The target, an Mth938-like domain-containing protein from Rhodobacterales: MPTMLPTEFAGVPVDGYGPGFFRVGGVVHHGRVIVHAEGVHAWGGLEDRAALLALAGRVDVLFLGMGADIAFLPRALTAAVEEAGVMVEPMNSPSAARTYNVTLSEARRVACALVPL

The starting design, a 77-residue minibinder: NKFAIRKLLLLDYLEEKIEIIKEALKKYPFTEEEKRNFEEFEKKYRKYAKKASEKLLQKFWFFIVRFLALVDEKKNQ

Structure prediction before any mutation:
């Protein structure tokens, strides 16, 4: 099992999702996740600002998946992350995952942070 | 003059993707709201793109990649 594709990251795609989970690079992850070129890690969600701020200097763009729908715009969170130098675009989680996948092969450093359905 | 070069490359990219989206609008079942959103975007793009700041070009890029994701979704229905 090549769980270590160590030298070449084009980014790891989100290749599936459903209630409570995302499949990333063929591996199912339950709960909230952050996905970027270096891999996948758990995320405390919209209240876990520190995990998003840690992307500063590592990514330029964050697609922020708000779950099934955007019930509210997280203005304080997005302002803080943008102040750190990461452009943030909120959308529902399926859209965030798909937009992240569409941009994987491009020259931009992108991530998505996803709240499950 | 690195910003000027990056701007030209980004505009070329956006023009290419706009054409792809226009062809997709003819082929796949977009809602009237989705079509109107693209028309409003294209009006702003045609009016402002050549004189746009880096921030405005970034917003145009966000719109386009989000719409490309929508095209991908329509193709898979």
């Amino acid at each position: 099992m090549p769980t270590m594709l160590p030298t070449e990251f084009a980014g790891v795609p989100v290749d599936g999702y459903g209630p409570g989970f995302f499949r990333v690079g063929g591996v199912v992850h339950h709960g909230r996740v952050i996905v970027h070129a270096e891999g996948v890690h758990a995320w405390g969600g919209l209240e876990d600002r520190a995990a998003l701020l840690a992307l500063a200097g590592r990514v330029d763009v964050l697609f922020l998946g708000m779950g099934a729908d955007i019930a509210f715009l997280p203005r304080a969170l997005t302002a803080a992350v943008e102040e750190a130098g990461v452009m943030v675009e909120p959308m529902n989680s399926p859209s965030a995952a798909r937009t992240y996948n569409v941009t994987l092969s491009e020259a931009r450093r992108v991530a998505c942070a996803l709240v499950p359905l | 003059n690195k910003f000027a070069i990056r701007k030209l490359l980004l505009l070329d990219y956006l023009e290419e993707k706009i054409e792809i989206i226009k062809e997709a609008l003819k082929k796949y079942p977009f809602t009237e709201e989705e079509k109107r959103n693209f028309e409003e975007f294209e009006k702003k793009y045609r009016k402002y793109a050549k004189k746009a700041s880096e921030k405005l070009l970034q917003k145009f890029w966000f719109f386009i990649v989000r719409f490309l994701a929508l095209v991908d979704e329509k193709k898979n229905q």

The site on the target spanned strand and helix. The strands offered a hydrophobic patch of Val61, Phe63 and Met87, with Glu89 and Met91 nearby, while the helical side presented Arg98, Thr99, Val102, Thr103 and Glu106, followed by Arg108 in a loop. The starting binder laid its fourth helix across this surface, and its Tyr13 reached over from the second helix.

Nothing was measured in a lab: every structure and outcome here is a computer prediction. In each round, a script made one or more mutations in the best binder so far, called the template, and the variant was compared with it.

Round 1 examined Tyr13→Arg/Phe62→Trp/Asp72→Glu/Glu73→Arg, and predicted binding was greatly diminished. In the template, Tyr13 hydrogen-bonded to target Glu106, Phe62 sat on the hydrophobic patch, and Asp72 and Glu73 met target Arg98. A bulkier ring may have fitted poorly, or the new Arg73 may have repelled that arginine, but the variant could not be placed reliably enough to tell.

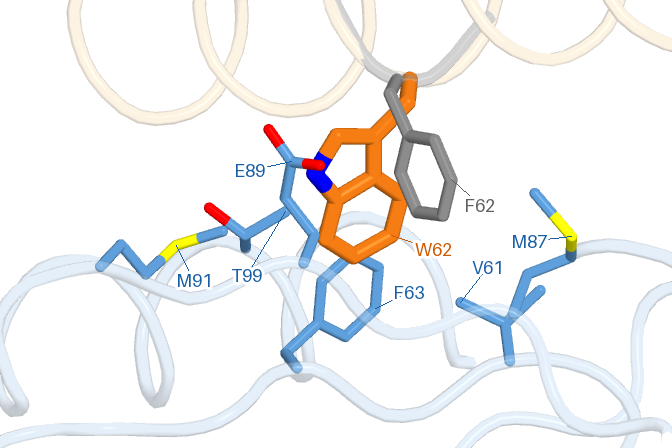
Phe62→Trp overlaid on the template's pose near target Val61, Phe63, Met87 and Glu89, with the old side chain gray, the new one orange and target residues blue. The close-ups each come from a single predicted structure, whose polar contacts are dashed; only those that persist from model to model count as bonds in the text.

Round 2 introduced Gln58→Arg, and the result was an improvement in predicted binding. The glutamine had rested against target Met87 and hydrogen-bonded to target Arg108. Arginine kept only the Met87 contact, and binder Val65 lost touch with target Phe63, so the contacts did not explain the gain. The Arg58 variant became the template.

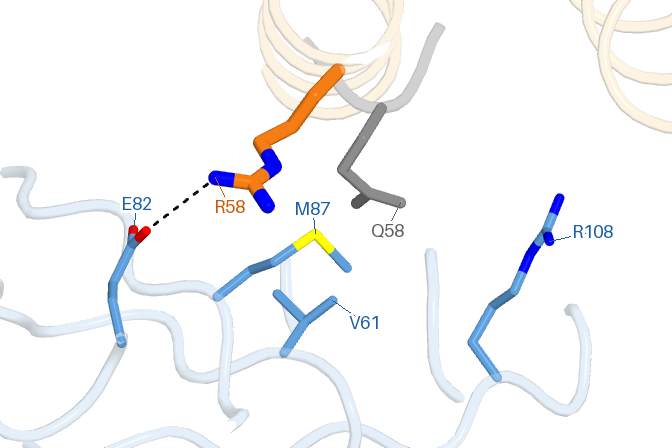
Gln58→Arg with target Val61, Glu82, Met87 and Arg108.

In round 3, the prediction for Phe62→Tyr/Arg66→Met/Leu68→Phe was severely impaired binding. Methionine could not keep Arg66's salt bridge to target Glu89. Tyrosine brought a hydroxyl to the hydrophobic patch, and phenylalanine added bulk where Leu68 had met target Val102. With no trustworthy structure for the variant, any of these could have been responsible.

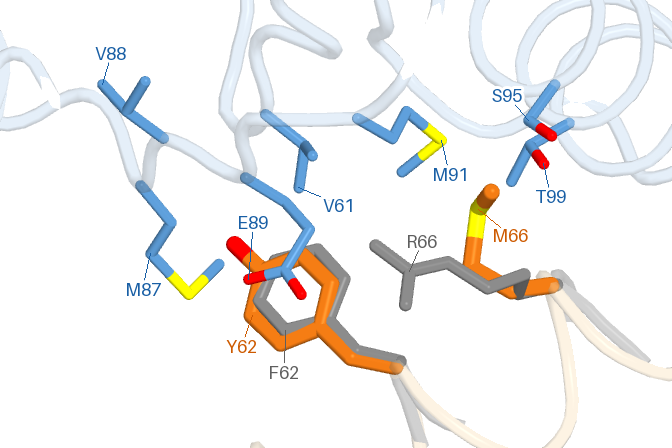
Phe62→Tyr/Arg66→Met overlaid on the template's pose, with target Val61, Met87, Glu89 and Met91.

The modelled affinity of round 4's Tyr13→Phe/Trp61→Asp/Ala69→Val/Asp72→Trp variant sank far below the template's. Trp61 had covered target Val61, Phe63 and Thr103, a largely nonpolar surface where a charged aspartate would be costly to bury. Also gone were the hydroxyl with which Tyr13 could bond to target Glu106 and the acid that paired with target Arg98. The new contacts were uncertain, and no single cause stood out.

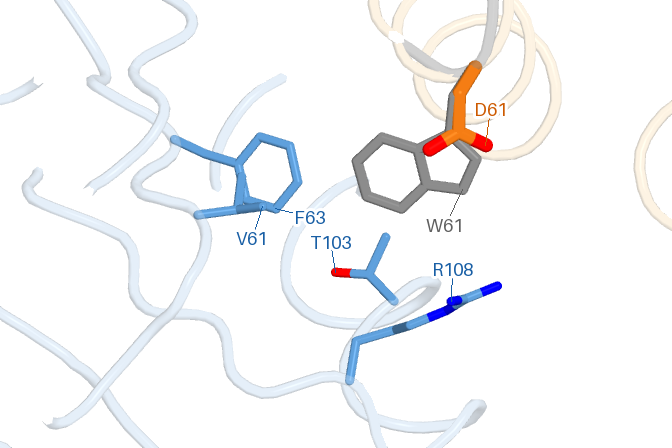
Trp61→Asp superimposed on the template's pose beside target Val61, Phe63, Thr103 and Arg108.

Round 5 examined Trp61→Tyr alone, which sharply reduced predicted binding. The binder no longer had a dependable position on the target. Tyrosine is aromatic but smaller than tryptophan, so in this template it may have left too much of target Val61, Phe63 and Thr103 uncovered.

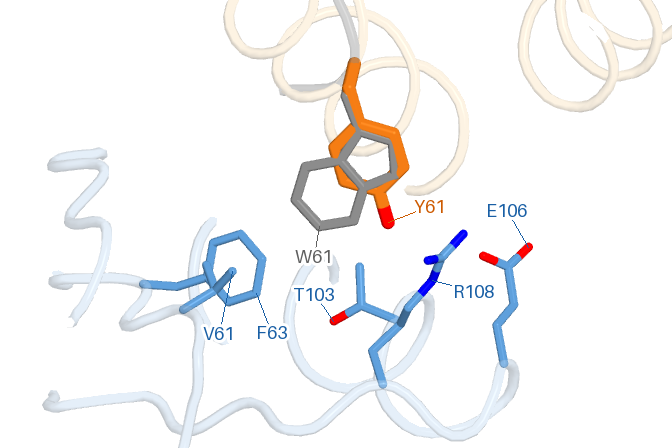
Trp61→Tyr laid onto the template's pose, with target Val61, Phe63, Thr103 and Arg108.

Introducing Leu68→Ile/Lys75→Leu in round 6 brought a decline in computed binding. Leu68 had leaned on target Val102, whereas Lys75, further along the fourth helix, had no lasting partner. Isoleucine branches closer to the backbone and may have met the valine less comfortably, though the variant's placement was unsure and the second mutation could also have mattered.

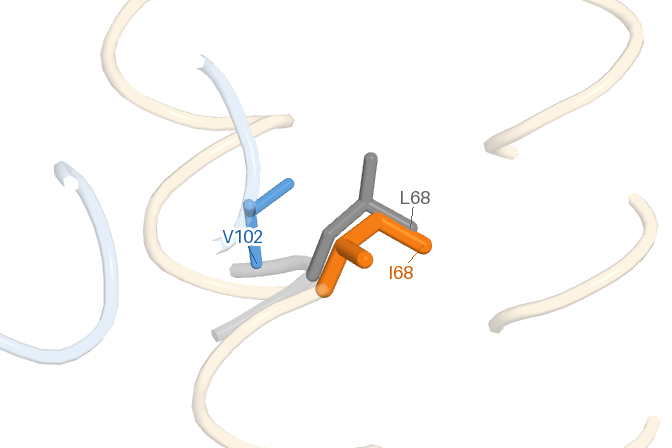
Leu68→Ile next to target Val102.

For Arg58→Ile/Val65→Ala/Ala69→Pro, round 7 returned a prediction of much weaker binding. The template's Arg58 touched target Met87, its Val65 lay against target Thr99 and Thr103, and its Ala69 against target Arg98 and Thr99. No clear arrangement emerged for the variant. Proline breaks a helix's backbone hydrogen bonding, making it a natural suspect, but shrinking the valine probably cost packing too.

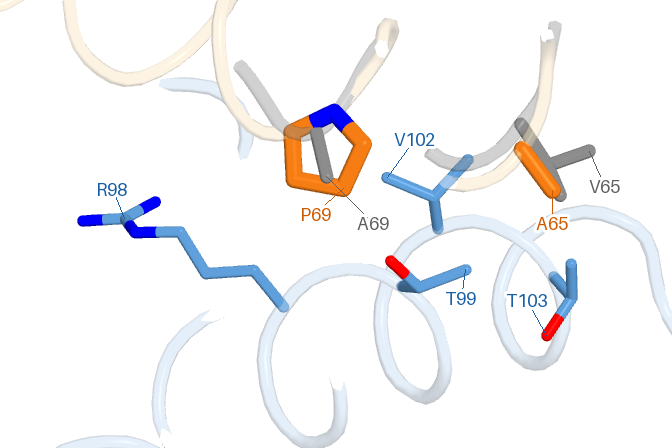
Val65→Ala/Ala69→Pro overlaid on the template's pose against target Arg98, Thr99, Val102 and Thr103.

In round 8, the expected affinity of the Tyr13→Glu/Phe62→Ala variant fell far below the template's. Its contacts could not be established, but chemistry suggested two problems. Alanine removed the ring that had spanned target Val61, Phe63, Met87 and Glu89, and glutamate replaced a hydrogen-bond partner of target Glu106 with a like charge.

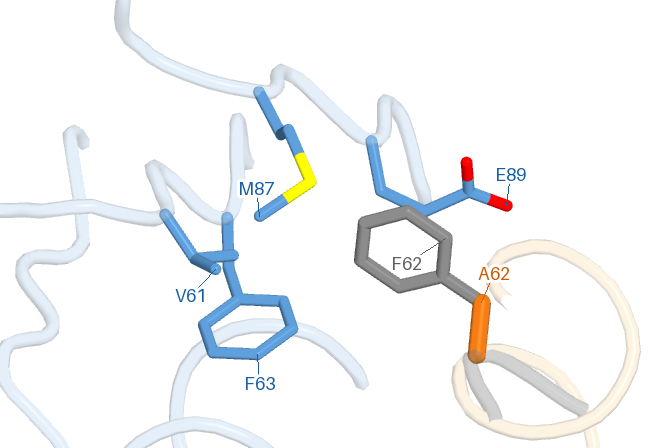
Phe62→Ala superimposed on the template's pose, with target Val61, Phe63, Met87 and Glu89.

Round 9 tested Arg58→His/Leu68→Val/Ala69→Asp/Asn76→Asp, and modelled binding was heavily diminished. Shorter side chains replaced those reaching target Met87 and Val102, and a charge arrived where Ala69 had nestled against target Arg98 and Thr99. Binder Asn76 had only grazed that arginine. Lost packing and a crowded aspartate were both plausible, with no reliable complex to decide between them.

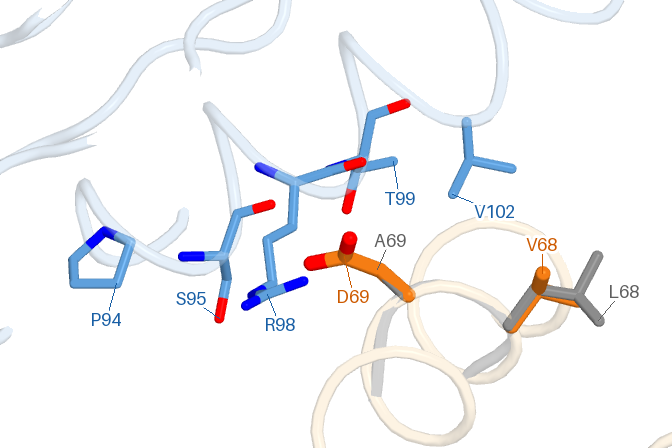
Leu68→Val/Ala69→Asp laid onto the template's pose near target Ser95, Arg98, Thr99 and Val102.

With Leu68→Gln/Asp72→Asn, round 10 produced a steep decline in predicted binding. Glutamine put a polar group where leucine had made hydrophobic contact with target Val102, and asparagine lacked the charge for Asp72's salt bridge to target Arg98. Sizes changed little, which suggested that polarity or charge mattered, although where this variant would sit remained unclear.

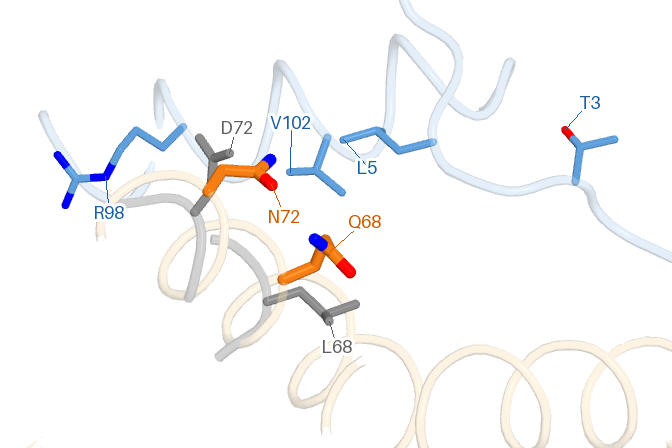
Leu68→Gln/Asp72→Asn with target Thr3, Leu5, Arg98 and Val102.

The computed result for Val65→Ala/Asp72→Leu in round 11 was badly impaired binding. Alanine offered less surface to target Thr99 and Thr103, leucine could not form a salt bridge with target Arg98, and no convincing fit was found. The two effects could not be separated, and the round 2 design remained the template.

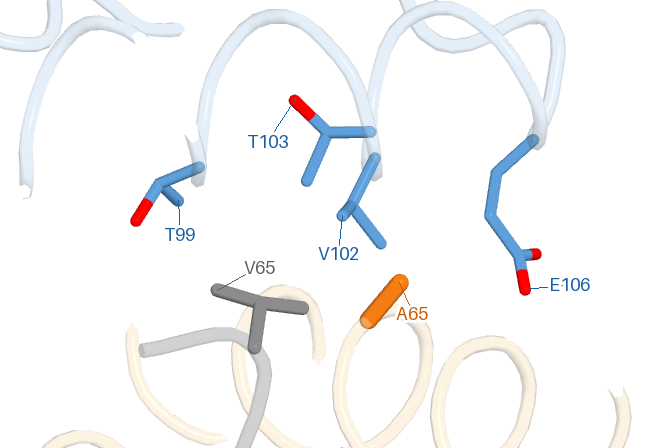
Val65→Ala beside target Thr99, Val102, Thr103 and Glu106.

The predicted affinity of round 12's Glu40→Arg/Arg66→Lys/Glu73→Leu variant rose above the template's. Lys66 still touched target Met91 but lacked the salt bridge to target Glu89. Leu73 lay against target Arg98 as the glutamate had, while binder Asp72 lost its salt bridge there. Position 40, in the binder's third helix, made no consistent contact before or after. Leucine may have suited the hydrocarbon stretch of the target arginine, but the contacts gave no clear reason for the gain. All three mutations were carried forward.

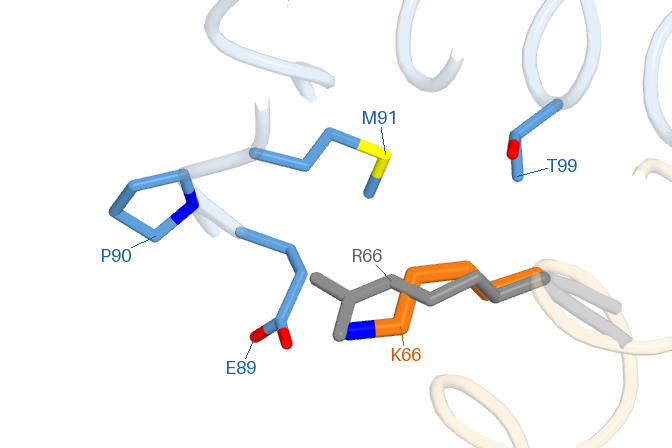
Arg66→Lys with target Glu89, Pro90, Met91 and Thr99.

Round 13 examined Arg58→Pro/Phe62→Tyr/Leu68→Asn/Leu73→Met, which greatly weakened predicted binding. In the new template, Arg58 formed a salt bridge with target Glu82 besides touching Met87. Proline removed that charge and may have strained the helix. The other mutations altered side chains facing the target's hydrophobic patch, Val102 and Arg98, and their new contacts could not be resolved.

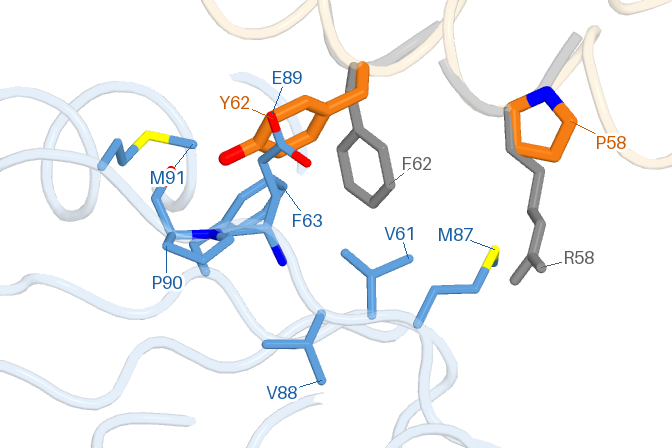
Arg58→Pro/Phe62→Tyr overlaid on the template's pose, with target Val61, Phe63, Met87 and Glu89.

Round 14 brought in Lys17→Arg/Arg58→Gly/Phe62→Leu/Lys66→Thr, and what followed was a large drop in modelled binding. Lys17 had paired with target Glu106, which arginine could in principle also do. Likelier liabilities were a flexible glycine opposite target Glu82 and Met87, the missing ring over target Val61 and Phe63, and a shorter reach toward target Met91. The structure was too uncertain to confirm any of them.

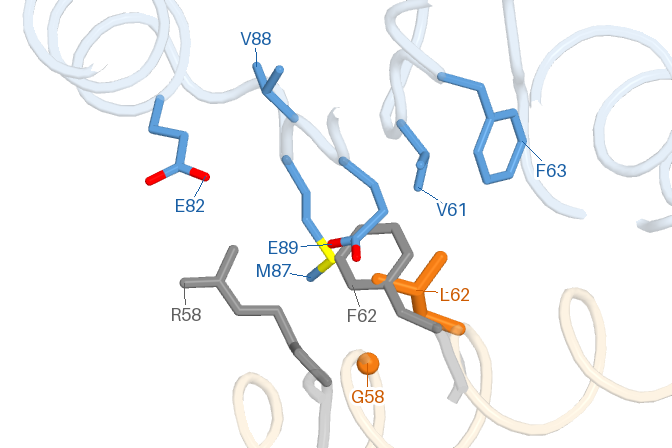
Arg58→Gly/Phe62→Leu near target Val61, Phe63, Glu82 and Met87.

In round 15, the prediction for Lys51→Arg/Asp72→Glu was improved binding. Position 51, in a binder loop, had no persistent target contact with either side chain, and Glu72 only brushed target Val102, as the aspartate had. The contacts left this gain unexplained. Both charge-preserving mutations joined the template.

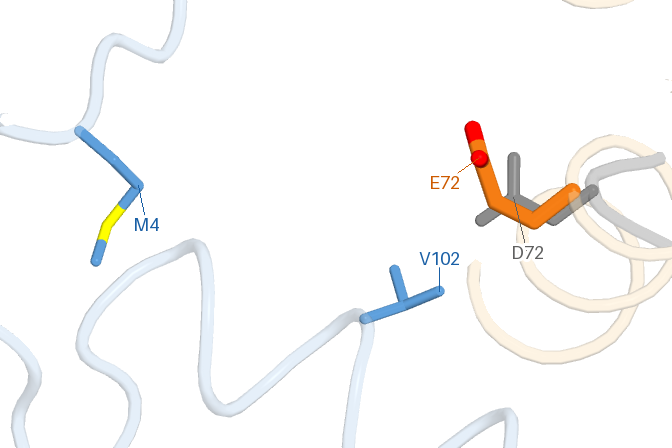
Asp72→Glu with target Met4 and Val102.

The computed affinity of round 16's Lys66→Arg/Ala69→Arg variant dropped far below the template's. Lys66 had only skimmed target Met91, Ser95 and Thr99, and earlier templates had accommodated arginine there. Suspicion therefore fell on binder position 69, where a long, positive side chain replaced a methyl group against target Arg98 and Thr99. Crowding and repulsion remained inferences, since the variant had no well-defined placement.

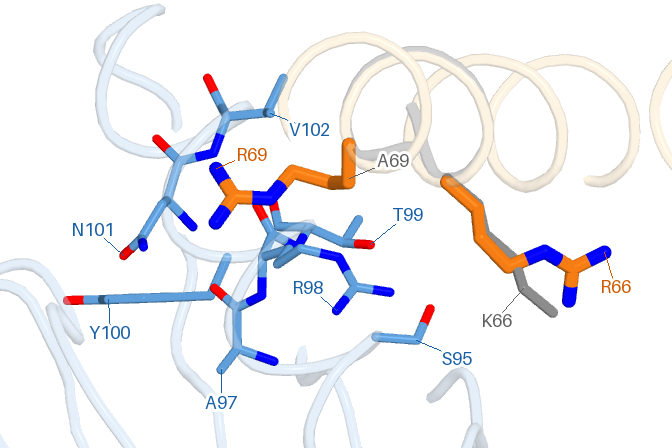
Lys66→Arg/Ala69→Arg superimposed on the template's pose near target Ser95, Arg98, Thr99 and Val102.

Round 17 examined Leu10→Ser/Leu14→Phe/Lys47→Arg/Trp61→Tyr, and predicted binding was enhanced. Where Trp61 had met target Val61, Phe63 and Thr103, Tyr61 met target Val61 and Met87. The other mutated positions made no stable target contact before or after, yet the binder's N-terminal region gained some: Ile5 and Leu9 settled against target Met87, and Leu8 against target Arg108. Trp61→Tyr alone had fared very badly in round 5, so the surrounding sequence seemed to matter, perhaps because this added packing made up for the smaller ring. All four mutations were kept.

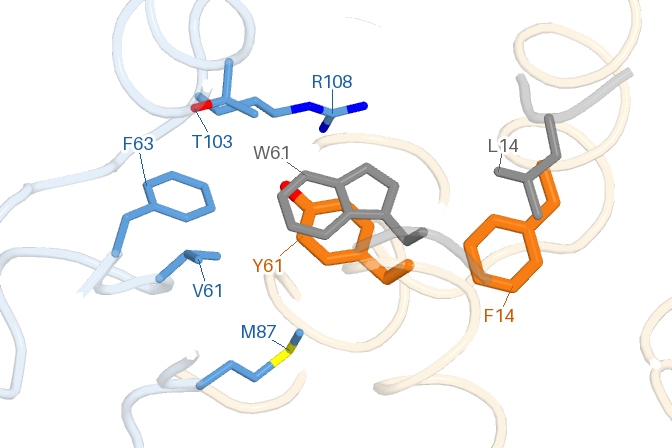
Leu14→Phe/Trp61→Tyr with target Val61, Phe63, Met87, Thr103 and Arg108.

That variant was the best overall, with a confidently modelled interface and far better predicted binding than the start. It carried Leu10→Ser/Leu14→Phe/Glu40→Arg/Lys47→Arg/Lys51→Arg/Gln58→Arg/Trp61→Tyr/Arg66→Lys/Asp72→Glu/Glu73→Leu.

Its sequence: NKFAIRKLLSLDYFEEKIEIIKEALKKYPFTEEEKRNFERFEKKYRRYAKRASEKLLRKFYFFIVKFLALVELKKNQ

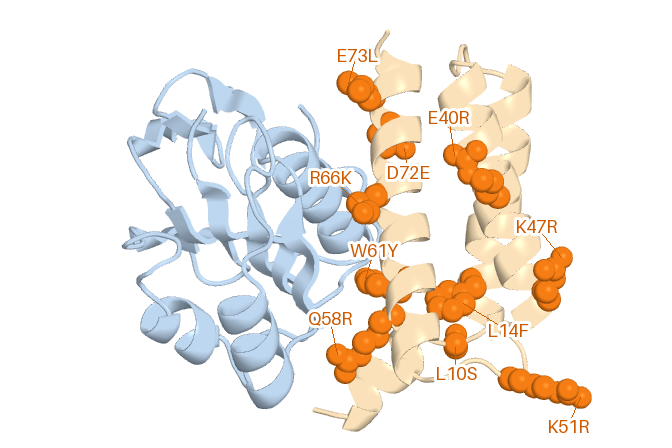
The whole final complex, with the target pale blue, the binder pale orange and side chains that differ from the start as orange spheres.

For this target, the predictions favored a helix with a closely fitted hydrophobic face. Binder Phe62 covered the target's strand patch alongside an aromatic residue at 61, tryptophan or tyrosine depending on the surrounding sequence. Binder Val65 met target Phe63, Thr99 and Thr103, Leu68 met target Val102, and the small Ala69 fitted against target Arg98 and Thr99. Every variant that altered binder position 62, 65, 68 or 69 fared worse, though none was changed alone.

Around that core, the predictions favored arginine over glutamine at binder position 58. The best design also offered Tyr13 and Lys17 to target Glu106, Lys66 to target Glu89 in a salt bridge present in the final model, Leu73 to target Arg98, and nonpolar first-helix residues to target Met87 and Arg108. A salt bridge to target Arg98 appeared dispensable, although every template kept an acid at binder position 72. With the caution that most mutations came in groups, the predictions argued against proline or glycine in the contact helix, small or charged replacements for its aromatics, polar residues at 68, and bulk or charge at 69.